A binder for this site has to cover nonpolar patches on several helices while also satisfying the acidic and basic side chains around them. Burying a greasy surface is usually favorable, but burying a charge without a partner is costly. The target is a winged helix-turn-helix transcriptional regulator from Hyphomicrobiales, possibly a single domain of it, and the binder is a nanobody. All structures and changes in binding described here are computed predictions, not observations.

Target sequence: MDEIDPNLFRSQCVLTKSRRAARSVSRHFGRLIKPHGVTPSQASLLFALYGSEAASVSELADGMAIERSALTRNLRLLEESGLVEAQIGGRGGAKAYRLSSIGQAKLMEMVPLWHKAQDALRAKIGEDQWRQMQATLALLADL

Starting nanobody: DVQLQASGGGSVQAGGSLRLSCVASQNIKRISTVGWYRQVPGSQRERVALIDDDVTNYAGSVEGRFTISRDNAKNSIYLQMNNLKPEDSAVYYCRAKGFLNYWGQGTQVTVSS

Residues are numbered sequentially along each chain, not by an antibody scheme. At the start, the binder's CDR2 lies along the target helix running from Arg131 to Leu139, and its Tyr37 and Arg95 engage target Asp142. CDR3 reaches a second patch, around target Ala48 and Leu60 to Gly63. Each variant is made from and compared with the best design so far, the incumbent.

F99L replaces the binder's Phe99, a CDR3 residue resting against target Phe47 and Ala48. The variant is inferior by the score. The leucine touches target Ala48, Leu49, Leu60 and Met64 but not Phe47, and binder Leu100 loses its hold on target Leu60. The branched side chain may be taking space that its neighbor used to better effect.

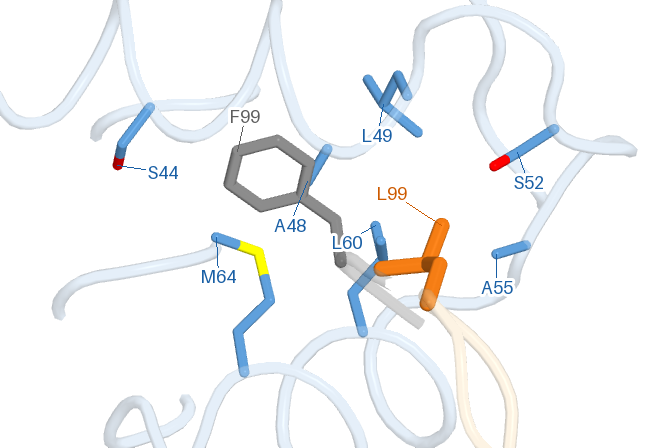
F99L with target Ala48, Leu49, Leu60 and Met64, showing the old side chain in gray, the new one in orange and target residues in blue. The close-ups each come from a single predicted structure, whose polar contacts are dashed; the description keeps to bonds found in a majority of the models.

D53E, N57V and L100K come together. In the incumbent, binder Asp53 forms a salt bridge with target Arg131, Asn57 lies against target Leu139, and Leu100 against target Leu60. By the score, the result is far inferior, and no reliable binding geometry emerges. Putting a charge on a leucine contact is a plausible cause, but the three substitutions cannot be separated.

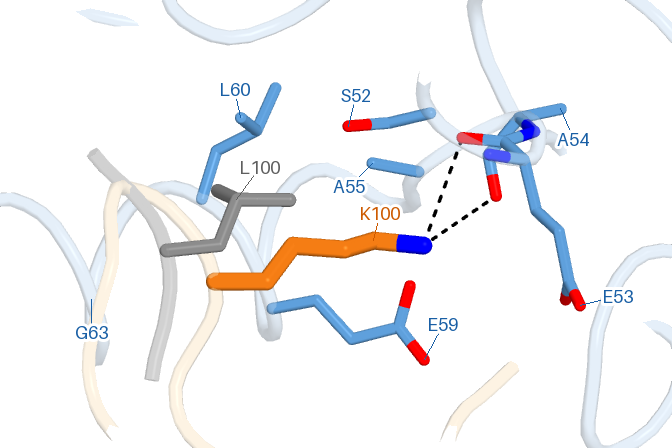
L100K with target Ala55, Glu59 and Leu60.

D52V removes a CDR2 carboxylate that sits against target Gln134 and Ala135 and hydrogen-bonds to the Ala135 backbone. The score puts it about level with the incumbent, which stays. Valine gives up the hydrogen bond but keeps both packing contacts, suggesting that fit matters more here than charge.

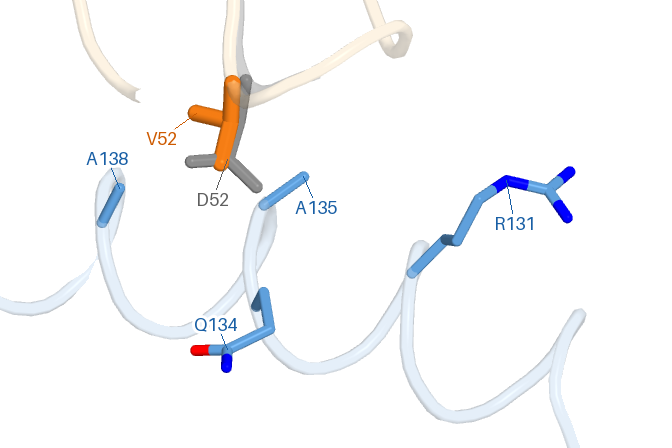
D52V with target Gln134, Ala135 and Ala138.

In CDR3, N101H alters the asparagine that hydrogen-bonds to target Asp62. This variant scores as inferior. Histidine bonds to the backbone of target Gly63 instead, while binder Lys97 leaves that backbone for a salt bridge with target Asp142. The rearrangement apparently does not make up for losing Asp62.

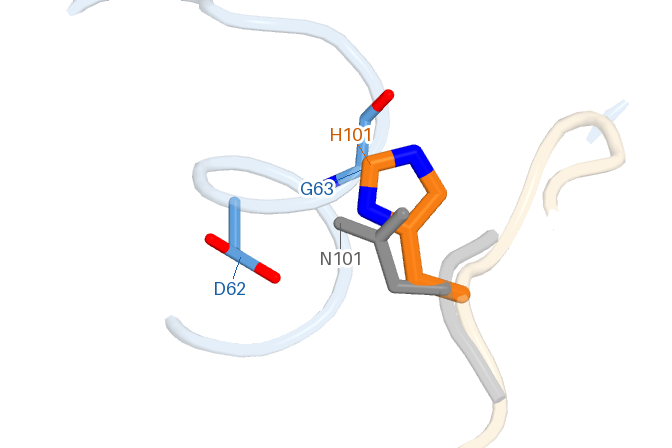
N101H with target Asp62 and Gly63.

K97L takes away the CDR3 lysine that hydrogen-bonds to the backbone of target Gly63. The score is essentially unchanged, and the substitution is not kept. Leucine finds no lasting partner on the target, so the lysine's bond probably contributes little on balance.

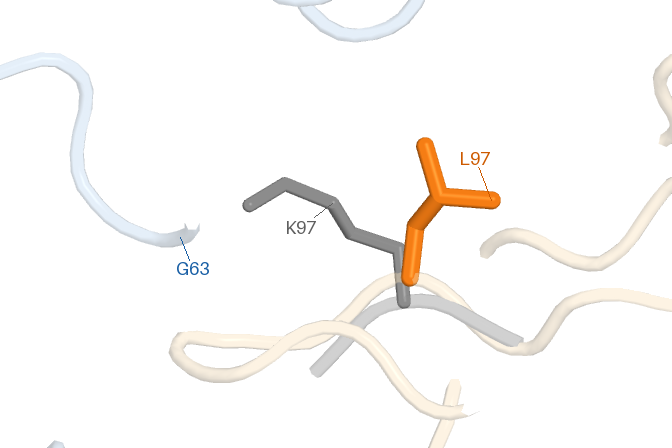
K97L with target Gly63.

K97Y and F99I change both the binder's lysine at target Gly63 and its phenylalanine on target Phe47 and Ala48. The pair is inferior by the score. Tyrosine lies against target Asp142, and isoleucine against Ala48 and Met64. As with leucine at position 99, the Phe47 contact disappears, though the tyrosine may share responsibility.

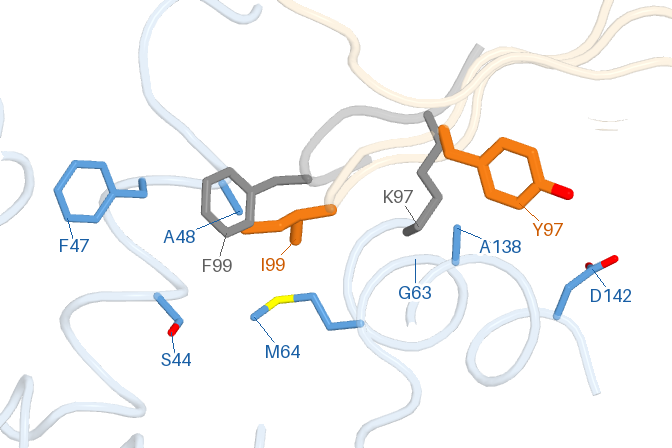
K97Y and F99I with target Phe47, Ala48, Gly63, Met64 and Asp142.

K97W puts an indole in place of the same lysine, the partner of target Gly63. Superior by the score, this variant becomes the incumbent. The tryptophan only grazes target Ala138, but binder Leu100 gains a contact with target Ala55. Since leucine at 97 makes no difference, simply removing the charge is an unlikely explanation, and the large ring may instead help position CDR3.

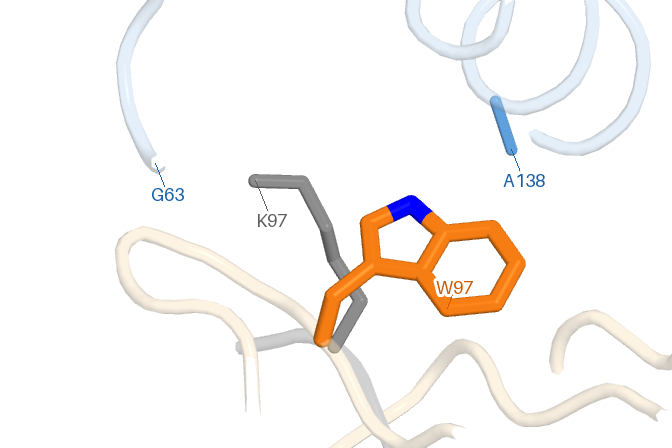
K97W with target Gly63 and Ala138.

D52E lengthens the binder's aspartate beside target Gln134 and Ala135, while F99V shrinks the phenylalanine that now covers target Phe47, Ala48 and Met64. The score marks the combination as inferior. Glutamate extends its reach to target Ala138, valine retains only Ala48, and binder Asp53 loses its salt bridge to target Arg131. Either a disturbed CDR2 or a poorer fit in CDR3 could account for this.

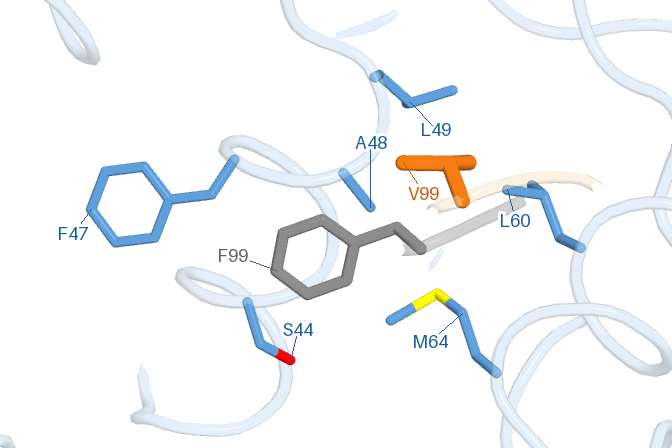
F99V with target Phe47, Ala48 and Met64.

D52V is now made in the Trp97 background, where the aspartate still touches target Gln134 and Ala135. The two designs are roughly tied by the score, so the incumbent stands. Valine preserves both contacts. Binder Asp53 loses its salt bridge to target Arg131 at no evident cost, which hints that this ion pair is dispensable.

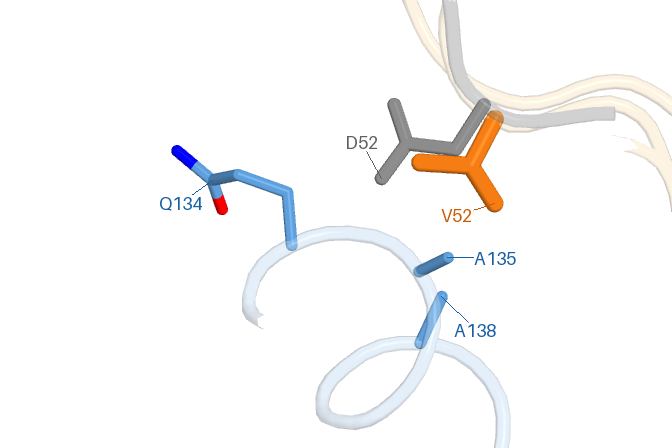
D52V with target Gln134, Ala135 and Ala138.

G98L adds a side chain to a CDR3 glycine that just brushes target Gly63. The variant is superior by the score and is carried forward. Leucine makes no persistent target contact. Elsewhere, binder Asp1 gains a backbone hydrogen bond with target Gly51, and binder Leu100 leaves target Ala55. These contacts do not clearly explain the gain, although replacing glycine may stiffen the loop.

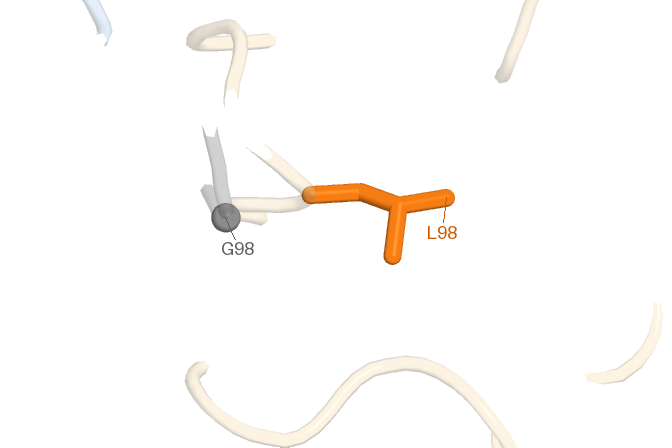
G98L, with no target residue near enough to be drawn.

L50D and N57S change two CDR2 residues that both lie on target Leu139. This variant is far inferior by the score, and its placement on the target is uncertain. A carboxylate beside a leucine, and near target Asp142, would be costly to bury, while serine offers less surface than asparagine. Either may contribute.

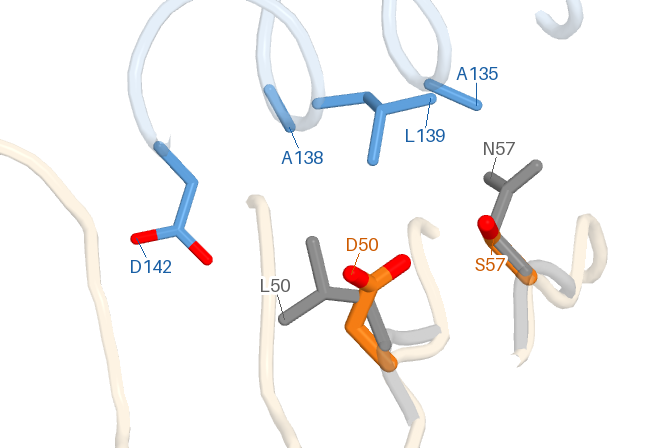
L50D and N57S laid onto the earlier design's pose, with target Ala138, Leu139 and Asp142.

V55K, F99S and N101H span two loops. Binder Val55 sits against target Arg131, Gln132 and Ala135, Phe99 covers target Phe47, Ala48 and Met64, and Asn101 bonds to target Asp62. The score finds the variant far inferior, and no dependable complex is predicted. N101H is already unfavorable alone, and a lysine near target Arg131 could add repulsion, but the individual shares are unknown.

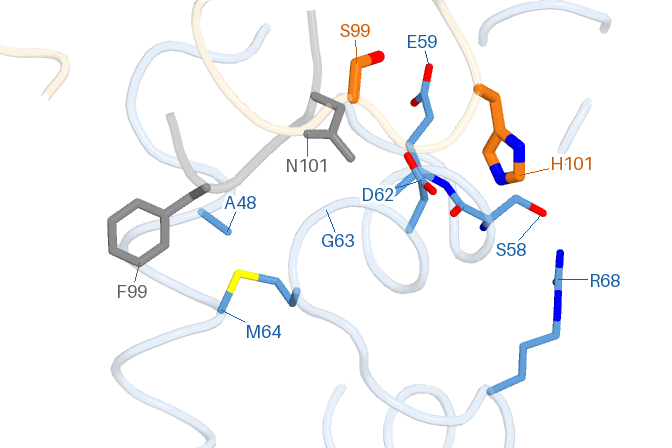
F99S and N101H laid onto the earlier design's pose, with target Ala48, Asp62, Gly63 and Met64.

N101Q adds one methylene to the binder's amide partner for target Asp62. The outcome is far inferior by the score. Glutamine bonds to the backbone of Asp62, and binder Phe99 loses target Met64. The amide chemistry is unchanged, so reach seems to be what counts, with the longer side chain perhaps pushing CDR3 out of position.

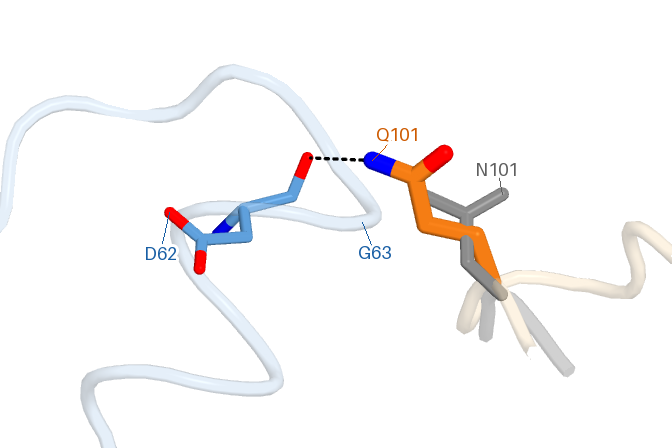
N101Q with target Asp62 and Gly63.

D53F replaces a binder aspartate that by now hardly reaches target Arg131, and F99G strips away the ring lying on target Phe47, Ala48 and Met64. Together they are superior by the score, and both enter the incumbent. Phe53 lies against target Arg131 and Gln134, whose long side chains offer good surfaces for a ring. Gly99 makes only glancing contacts, but binder Leu100 gains target Ala55 and Glu59, and binder Asp54 packs against target Arg131. Glycine may let CDR3 settle in a way that branched residues do not, or Phe53 may outweigh a loss at 99. Neither substitution is tested alone.

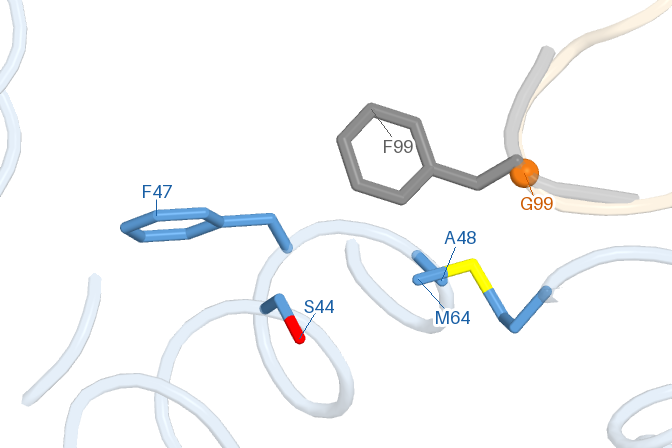
F99G with target Phe47, Ala48 and Met64.

D52N converts the binder's carboxylate at target Gln134 and Ala135 into an amide. By the score it is inferior. Asparagine keeps only Ala135, binder Leu50 loses target Leu139, and binder Asp54 and Val55 stop packing on target Arg131. Because uncharged valine is tolerated here, a shift of CDR2 is a likelier cause than the missing charge.

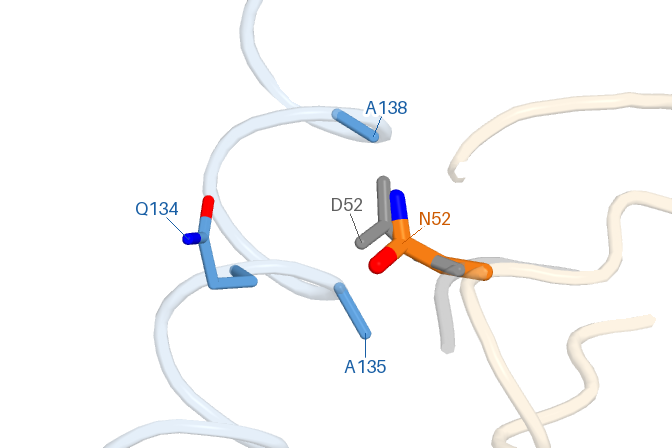
D52N with target Gln134, Ala135 and Ala138.

D52V is paired with N101Q, changing the binder residues that meet target Gln134 and Ala135 at one patch and Asp62 at the other. The variant scores as far inferior and has no well-defined binding mode. Glutamine is the likely cause, given how the two substitutions behave separately in earlier backgrounds.

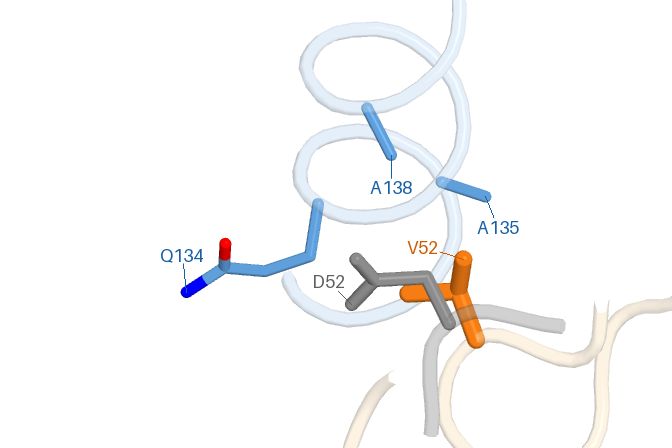
D52V with target Gln134, Ala135 and Ala138.

T33D, D52V and T56A span CDR1 and CDR2. Binder Thr33 skims target Ala138, Asp52 lies against target Gln134 and Ala135, and Thr56 has no regular partner. The score rates this variant superior, and all three substitutions are kept. Each new residue has much the same contacts as the old one, and binder Leu50 loses target Leu139. The contacts do not explain the improvement, and no single substitution can be credited.

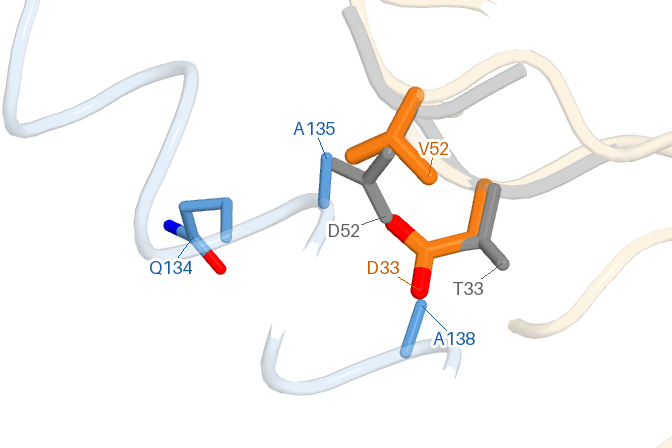
D52V and T33D with target Gln134, Ala135 and Ala138.

Y102W enlarges a CDR3 tyrosine that lightly touches target Ser52. The variant is on a par with the incumbent by the score and is not adopted. Tryptophan makes no consistent contact, suggesting that this position is peripheral to the interface.

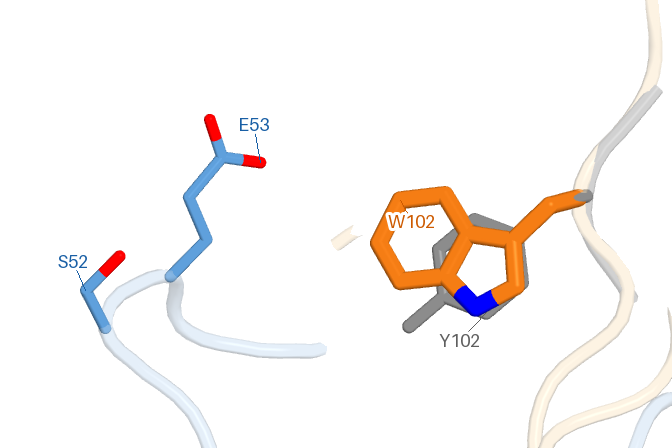
Y102W with target Ser52 and Glu53.

The best design overall therefore carries T33D, D52V, D53F, T56A, K97W, G98L and F99G. It is far superior to the start by the score, and its interface is predicted with confidence.

Final nanobody: DVQLQASGGGSVQAGGSLRLSCVASQNIKRISDVGWYRQVPGSQRERVALIVFDVANYAGSVEGRFTISRDNAKNSIYLQMNNLKPEDSAVYYCRAWLGLNYWGQGTQVTVSS

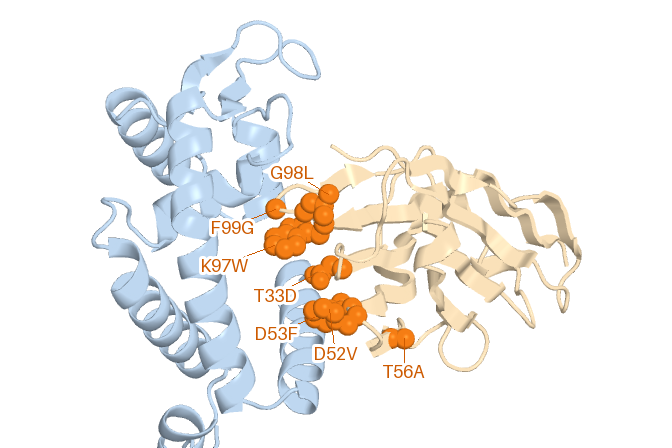
The whole final complex, with the target in pale blue, the binder in pale orange and side chains that differ from the start as orange spheres.

The predictions favor a binder that covers the target's Arg131 to Asp142 helix with mostly nonpolar side chains and a few well-placed polar ones. In the final model, binder Val52, Phe53 and Val55 cover target Arg131 to Ala135, and binder Asp54 supplies the salt bridge to Arg131. Binder Leu50 lies on target Ala138, binder Arg47 and Asn57 lie on target Leu139, and binder Tyr37 hydrogen-bonds to target Asp142. Position 52 accepts valine or aspartate, but asparagine is disfavored.

At the other patch, the clearest predicted preference is for asparagine at binder position 101, bonded to target Asp62, since both histidine and glutamine fare worse. Binder Leu100 provides nonpolar cover for target Ala55, Glu59 and Leu60. Tryptophan is favored at 97, where it ends up hydrogen-bonding to the backbone of target Gly63, and leucine is favored over glycine at 98, probably for loop shape. Glycine at 99 is supported only together with Phe53. The predictions argue against branched aliphatic residues at 99 and, on the weaker evidence of combined substitutions, against charges at the binder's nonpolar positions 50, 55 and 100.